The target is large ribosomal subunit protein uL22, from bacteria.

Target sequence: MEIKAQLNYFRVSPRKARAVAQLVVGLPVNTAITQLTFARKRSVPALVKLLKSAIANAKNNFRLDSKNLYVKEFRIDEAPPLKRHMPRARGRATPIKKRGSHISLVLEETKPKTQEKLKNRRNKKINT

Starting minibinder sequence: SDIYRYYAKDKEGRRISLFIRYFPREDVWIVLLRIDDNPPFILDVADTLEEALREFEEIKRRLQ

Modelled complex:
Amino acid sequence: MEIKAQLNYFRVSPRKARAVAQLVVGLPVNTAITQLTFARKRSVPALVKLLKSAIANAKNNFRLDSKNLYVKEFRIDEAPPLKRHMPRARGRATPIKKRGSHISLVLEETKPKTQEKLKNRRNKKINT
Amino acid sequence: SDIYRYYAKDKEGRRISLFIRYFPREDVWIVLLRIDDNPPFILDVADTLEEALREFEEIKRRLQ
Repeated sequence: MEIKAQLNYFRVSPRKARAVAQLVVGLPVNTAITQLTFARKRSVPALVKLLKSAIANAKNNFRLDSKNLYVKEFRIDEAPPLKRHMPRARGRATPIKKRGSHISLVLEETKPKTQEKLKNRRNKKINT
Repeated sequence: SDIYRYYAKDKEGRRISLFIRYFPREDVWIVLLRIDDNPPFILDVADTLEEALREFEEIKRRLQ
């Protein structure tokens, strides 16, 4: 079961967001939130908000417990640059137009299994 | 690659590692803190090594 969430025009440089994504992909969602919660940079709290929003969606819409969710995907796309930003002479254009990163988050349900069920599934590969 | 490591223990004896990781494709430095074998906490994401070192030294002072 996959839960998708999107944040457009997120005010974080794509470089920073991509580096952070590499550290949290594959982790349980509660662990990912904890890793990000101590960051002091204002750009990181928005990522925490996105994660919490996706967890709330999973709980409210699909009744999935956050204990059973992990970060499957965390993609960062640049918003397209505005062509109007660079006319010709400096000091004549509106200063700041590049602020968007589009963030796509995918959470997936971890299927907790007992050791007994895993043993039955691997019965063909006997370690006797 | 991980650089500028500092090791400490907290009040409960857990092992703390403070370090900086460089991400070459993104050209950023992240200040990280690990407790025991858990995934590291992200404390700062910096555009330059100098910024990351400044934050690293600040955090190191608070761990002492």

All structures here are computer models, so read every effect on binding as a prediction rather than a measurement.

## Design 1: Arg21Tyr

Arg21Tyr leaves computed binding about where it was. Arg21, on the binder's second strand, only grazes target Leu23, and tyrosine finds no lasting contact. A backbone hydrogen bond appears between binder Leu43 and target Arg40, with no evident net benefit. Position 21 seems peripheral, and the starting sequence remains the parent sequence.

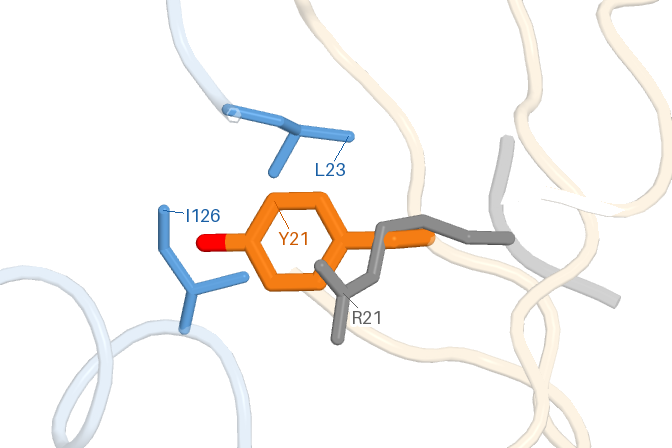
Arg21Tyr near target Leu23, with the old side chain in gray, the new one in orange and target residues in blue. In every panel, a dashed line is a polar contact in that particular model; the text follows the consensus of the predictions, so the two can differ.

## Design 2: Val45Glu

With Val45Glu, the modelled interface deteriorates sharply. Val45, on the binder's fourth strand, rests against target Lys16, whereas the variant has no reliable bound arrangement. Glutamate might look like a natural partner for lysine, but most of a lysine side chain is hydrocarbon. Valine probably uses that nonpolar surface, where a charge would be costly to bury.

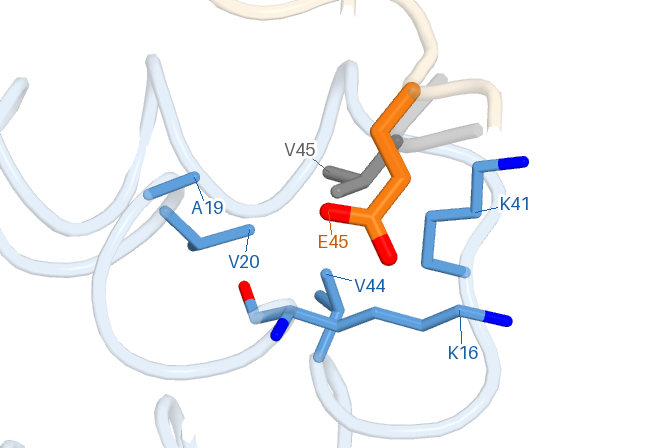
Val45Glu with target Lys16, Ala19, Val20 and Lys41.

## Design 3: Glu26Tyr + Leu43Phe

Glu26Tyr + Leu43Phe gives a predicted loss. In a binder loop, Glu26 lies against target Arg15, Arg18 and Ala19 and hydrogen-bonds to Gln22. Tyrosine keeps a backbone hydrogen bond to target Arg15, but gives up the packing on that residue and the bond to Gln22.

On the fourth strand, Phe43 settles on target Phe38, which leucine only brushed. Binder Ile42 also gains target Leu36, while binder Ile30 loses target Val20. Either substitution could be responsible for the decline.

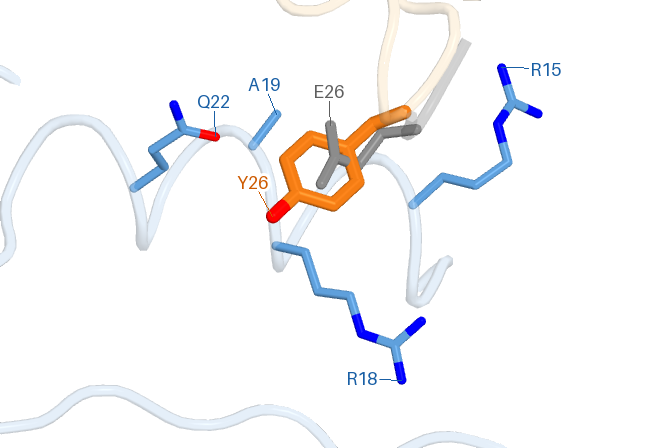
Glu26Tyr with target Arg15, Arg18, Ala19 and Gln22.

## Design 4: Leu43Ile + Ala46Val

The modelled interface improves with Leu43Ile + Ala46Val. Where Leu43 skimmed target Phe38, Ala39 and Arg40, isoleucine lies against Arg40 and forms a backbone-to-backbone hydrogen bond with it. Binder Glu55 and Glu58 also gain salt bridges to that arginine. Val46, on the same strand, just reaches target Lys16, where alanine had no consistent contact.

Isoleucine and valine both branch at the beta carbon and favor extended backbones, so they may steady this strand against the target. Their contributions cannot be separated here, and both enter the parent sequence.

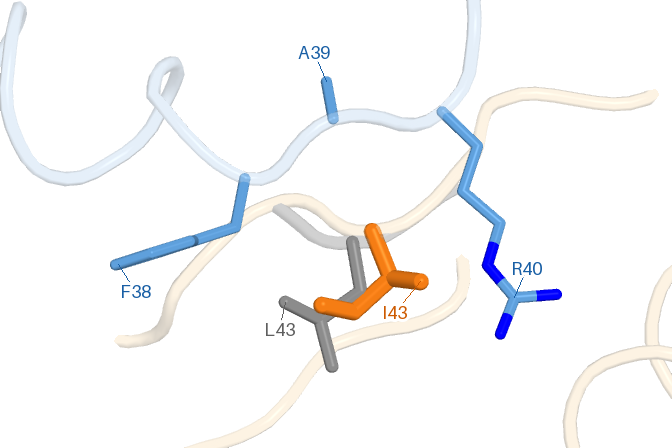
Leu43Ile with target Phe38, Ala39 and Arg40.

## Design 5: Ile30Ala

Ile30Ala brings a predicted gain. Ile30, on the binder's third strand, sits against target Ala19 and Leu23, while alanine makes no persistent contact. Nearby binder Leu32 now reaches target Leu23, although binder Glu26 loses target Ala19 and binder Ile42 loses a backbone bond to target Ala39.

The contacts alone do not explain the gain. Perhaps the smaller side chain relieves crowding against the target helix. Ala30 is carried forward.

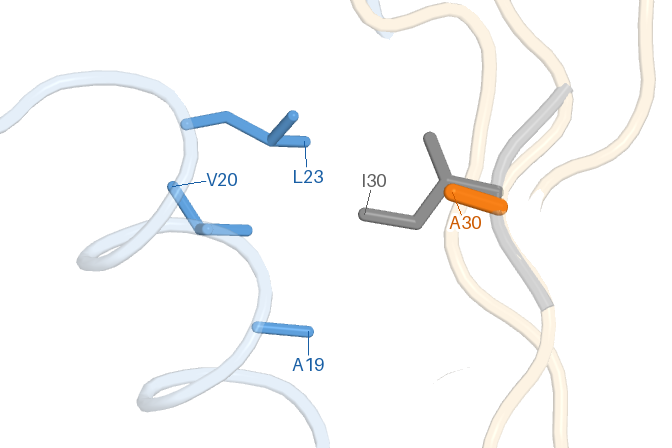
Ile30Ala with target Ala19, Val20 and Leu23.

## Design 6: Glu26Ile + Ile43Asp

Computed binding goes down steeply with Glu26Ile + Ile43Asp. In the parent sequence, Glu26 contacts target Arg15, Arg18 and Gln22, and Ile43 holds target Arg40. The variant yields no trustworthy complex. Isoleucine's side chain cannot hydrogen-bond to target Gln22, and aspartate is a poor strand former with little nonpolar surface, so either could be damaging.

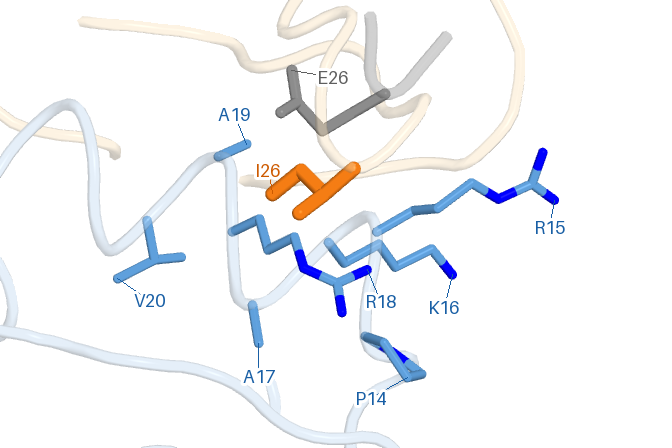
Glu26Ile, laid onto the parent sequence's pose, near target Arg15, Arg18 and Ala19.

## Design 7: Ile42Thr

Ile42Thr causes a large predicted loss. Ile42, on the fourth strand, presses against target Leu23 and Gln35 and bonds to the backbone of Gln35. Threonine keeps the Leu23 contact and that bond, and adds a backbone bond to target Ala39, but no longer nestles against Gln35.

Farther along, binder Ile43 loses its packing on target Arg40, binder Glu58 its salt bridge to Arg40, and binder Val45 a backbone hydrogen bond to target Lys41. A smaller, polar side chain probably anchors the strand poorly in this largely hydrophobic spot.

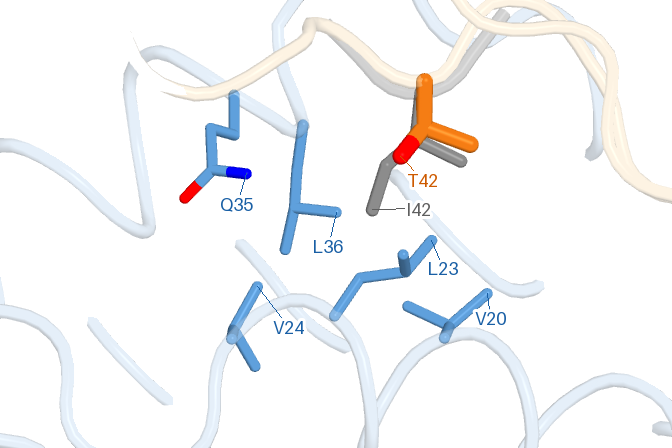
Ile42Thr with target Val20, Leu23, Val24, Gln35 and Leu36.

## Design 8: Ile43Phe

Under Ile43Phe, the modelled interface deteriorates. The backbone bond to target Arg40 survives, but the side chain trades its contact with Arg40 for one with target Phe38. Pairing aromatic rings apparently does not make up for losing isoleucine's fit and strand preference. This also suggests that Phe43 offered no rescue in design 3.

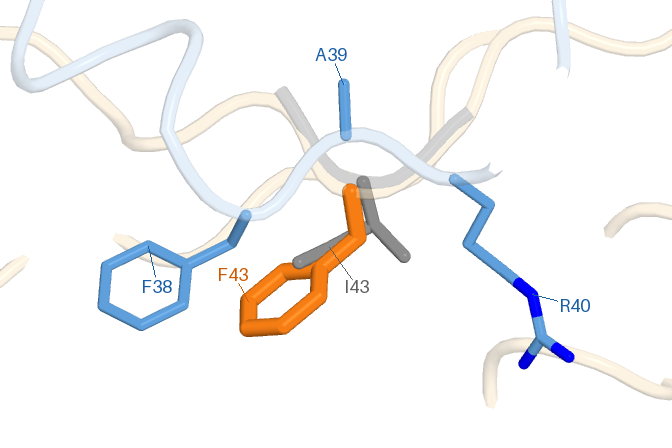
Ile43Phe with target Phe38, Ala39 and Arg40.

## Design 9: Phe41Leu

Computed binding goes up with Phe41Leu. Both side chains, on the binder's fourth strand, lie against target Thr34 and Phe38, so a change of partners cannot explain the result. Leucine is smaller and more adaptable than a rigid ring and may fit this helix surface more comfortably. Leu41 joins the parent sequence.

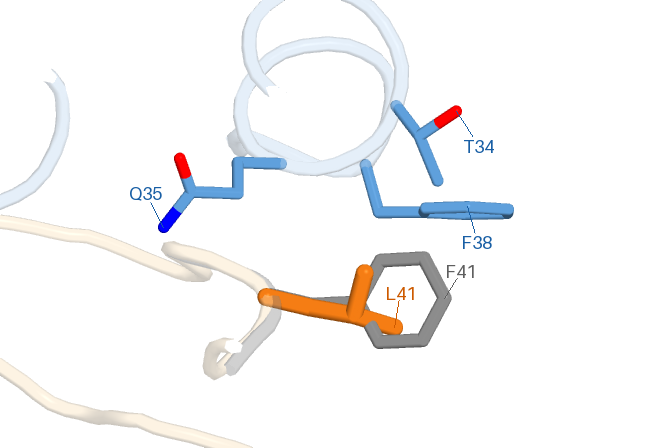
Phe41Leu with target Thr34, Gln35 and Phe38.

## Design 10: Ile42Ala

The predicted loss from Ile42Ala is large. Alanine scarcely reaches target Leu23 and has neither isoleucine's packing nor its backbone bond at target Gln35. The surroundings shift: binder Ile35, Leu41 and Ile43 pick up target Phe38, Gln35 and Ala39, respectively, while binder Glu26, Pro39 and Leu41 let go of target Arg18, Thr31 and Thr34. Unlike position 30, position 42 seems to need bulk to seat the binder.

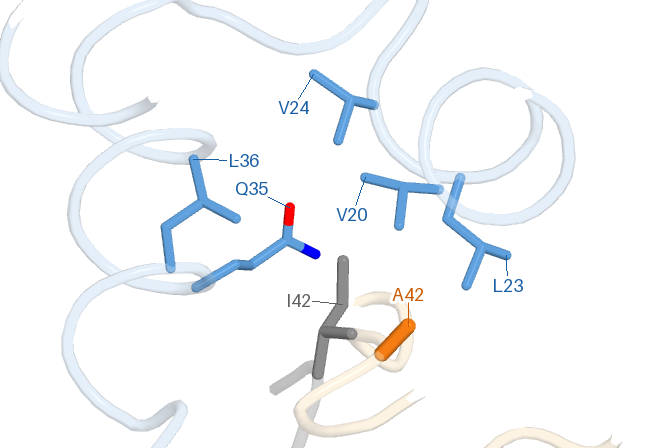
Ile42Ala with target Val20, Leu23, Val24, Gln35 and Leu36.

## Design 11: Ile43Met

Ile43Met sends computed binding down. Methionine only glances off target Phe38, Ala39 and Arg40. The backbone bond to Arg40 disappears, as do the salt bridges from binder Glu55 and Glu58, although binder Ile42 regains its backbone bond to target Ala39. Hydrophobicity alone appears insufficient, since this flexible, unbranched side chain may not hold the strand as isoleucine does.

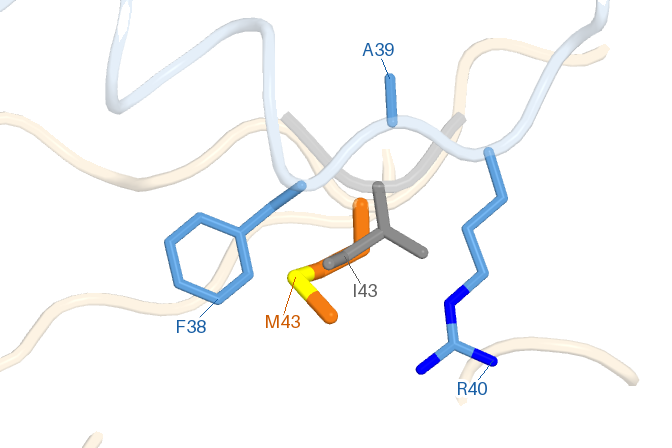
Ile43Met with target Phe38, Ala39 and Arg40.

## Design 12: Ile42Val

With Ile42Val, the modelled interface deteriorates severely. Valine bonds to the backbones of target Gln35 and Ala39, but its side chain meets target Leu36 instead of Leu23 and Gln35. Binder Leu41 gains contact with target Gln35, and binder Val45 loses its bond to target Lys41.

Valine is nonpolar and beta-branched, only one carbon short of isoleucine. Together with the threonine and alanine results, this suggests that position 42 depends on side-chain size and reach.

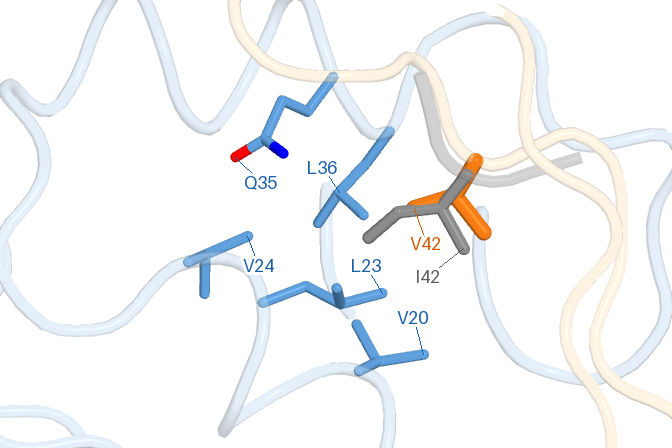
Ile42Val with target Val20, Leu23, Val24, Gln35 and Leu36.

## Design 13: Ile43Pro

A large predicted loss follows Ile43Pro. Proline still touches target Arg40, keeps a backbone bond to it and adds contact with target Phe38, so its own contacts reveal little. However, binder Val45 loses its bond to target Lys41. Proline lacks an amide hydrogen and restricts the backbone, which probably distorts the strand.

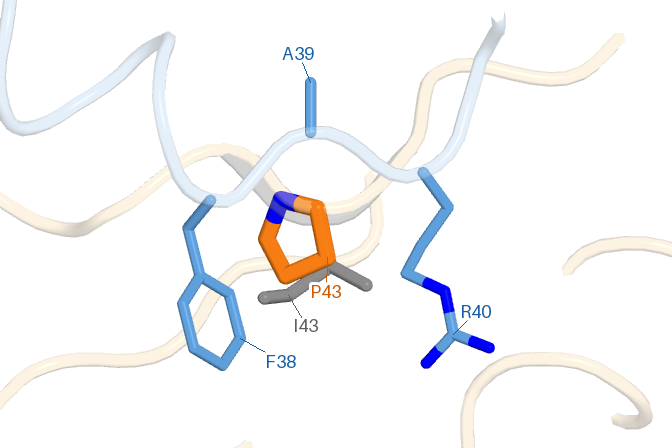
Ile43Pro with target Phe38, Ala39 and Arg40.

## Design 14: Leu32Ser + Asp47Glu

Leu32Ser + Asp47Glu drives computed binding far down. In the parent sequence, Leu32 on the third strand covers target Leu23, and Asp47 in a loop forms a salt bridge with target Lys16. No dependable binding mode emerges for the variant. Serine removes nonpolar surface, while glutamate keeps the charge but extends it. The former looks more disruptive, though neither is tested alone.

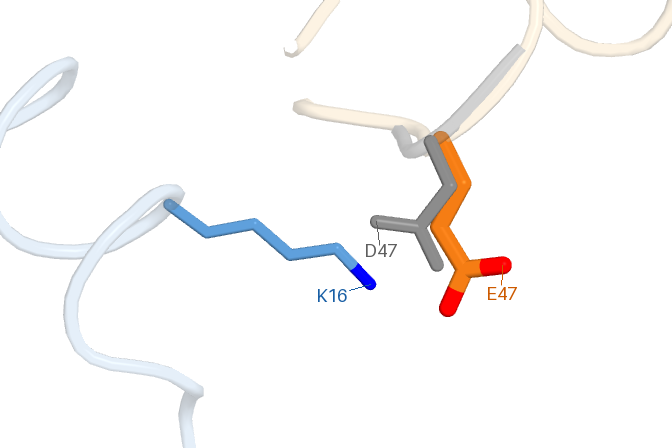
Asp47Glu, laid onto the parent sequence's pose, beside target Lys16.

## Design 15: Ile42Leu + Glu58Gln

For Ile42Leu + Glu58Gln, the outcome is a predicted loss. Leucine retains target Leu23 and the backbone bond to Gln35, but shifts its packing from Gln35 to Ala39 and bonds to that backbone too. On the binder's helix, Gln58 reduces the salt bridge with target Arg40 to a hydrogen bond. Binder Pro39 also loses target Leu27.

The decline is milder than with smaller residues at position 42, consistent with a need for bulk. It could reflect the altered shape, the missing charge or both.

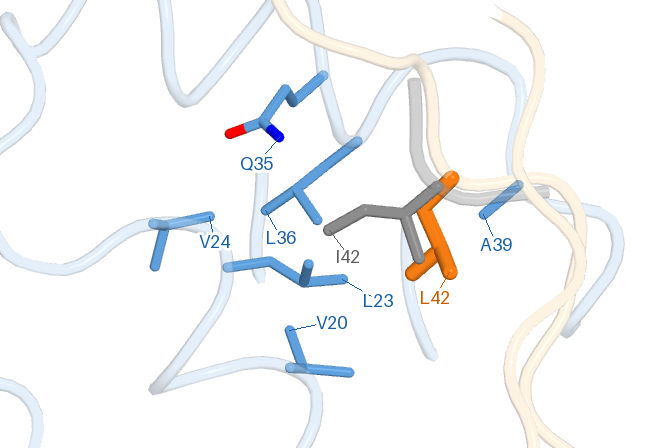
Ile42Leu with target Leu23, Gln35, Leu36 and Ala39.

## Design 16: Phe23Tyr + Glu26Tyr

The modelled interface deteriorates with Phe23Tyr + Glu26Tyr. On the binder's second strand, Tyr23 meets target Ala19, Gln22 and Leu23 just as phenylalanine does. Tyr26 gains target Ala19 and a backbone bond to Arg15 but, as in design 3, lacks the hydrogen bond to Gln22. Losing that bond and a negative charge beside the target's arginines is a plausible cause, although Tyr23's hydroxyl may also matter.

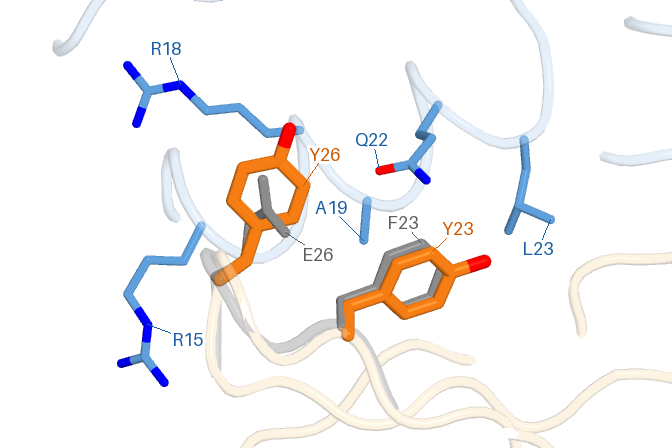
Phe23Tyr + Glu26Tyr with target Arg15, Arg18, Ala19, Gln22 and Leu23.

## Design 17: Phe23Ile + Pro39Gln

Phe23Ile + Pro39Gln produces a heavy predicted loss. Binder Phe23 normally spreads across target Ala19, Gln22 and Leu23, and binder Pro39, in a loop, rests on target Leu27 and Thr31. The variant cannot be placed on the target with confidence. Losing the broad ring, loosening the loop or both could be responsible.

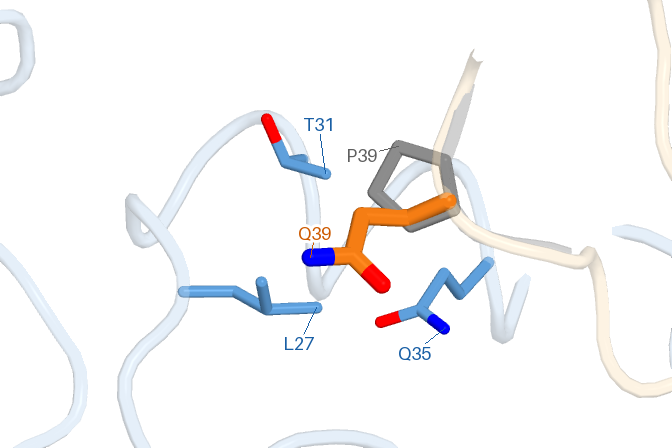
Pro39Gln, laid onto the parent sequence's pose, near target Leu27, Thr31 and Gln35.

## Design 18: Leu41Phe + Ile43Leu

Computed binding goes down when Leu41Phe + Ile43Leu restores the starting residues at these positions. Phe41 keeps target Thr34 and Phe38. Leu43 retains the backbone bond to target Arg40 but leans on Phe38 instead of Arg40. Design 9 suggests that Phe41 carries a cost, and Leu43 may add to it, since its shift resembles that in design 8.

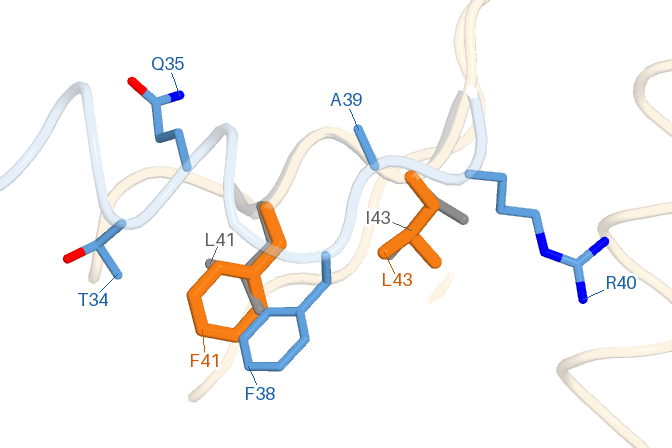
Leu41Phe + Ile43Leu with target Thr34, Gln35, Phe38, Ala39 and Arg40.

## What the predictions favor

The best sequence is that of design 9, which carries Ile30Ala + Phe41Leu + Leu43Ile + Ala46Val. Its interface is modelled with confidence and represents a large predicted gain over the start.

Final sequence: SDIYRYYAKDKEGRRISLFIRYFPREDVWAVLLRIDDNPPLIIDVVDTLEEALREFEEIKRRLQ

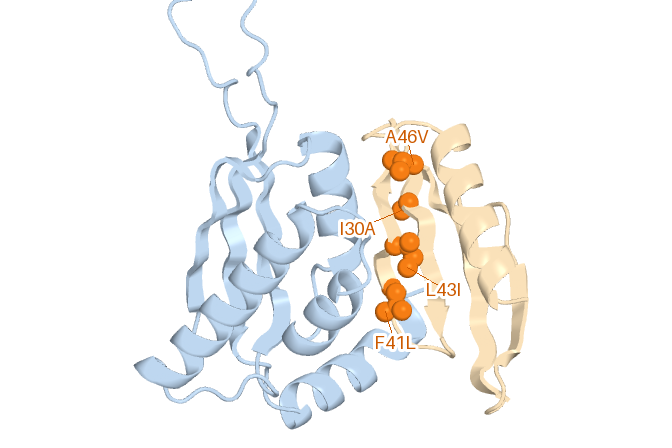
The final complex, with the target in pale blue, the binder in pale orange and side chains that differ from the start as orange spheres.

The predictions favor a binder whose fourth strand runs along the target, making backbone hydrogen bonds to target Gln35, Arg40 and Lys41. On that strand they prefer leucine over phenylalanine at 41, full-sized isoleucine at 42 against target Leu23, isoleucine at 43 against target Arg40, and nonpolar valine at 45 against target Lys16. Alanine suits binder position 30 better than isoleucine. Binder Phe23, Leu32 and Pro39 supply further nonpolar contact, though each was changed only alongside another residue.

Around this core, acidic binder residues meet the target's basic ones: Glu26 beside Arg15 and Arg18, Asp44 with Lys41, Asp47 with Lys16, and Glu55 and Glu58 with Arg40. Their individual worth is not established. The models argue against shrinking binder position 42, placing proline, methionine or phenylalanine at 43, and putting glutamate at 45, even with a target lysine close by.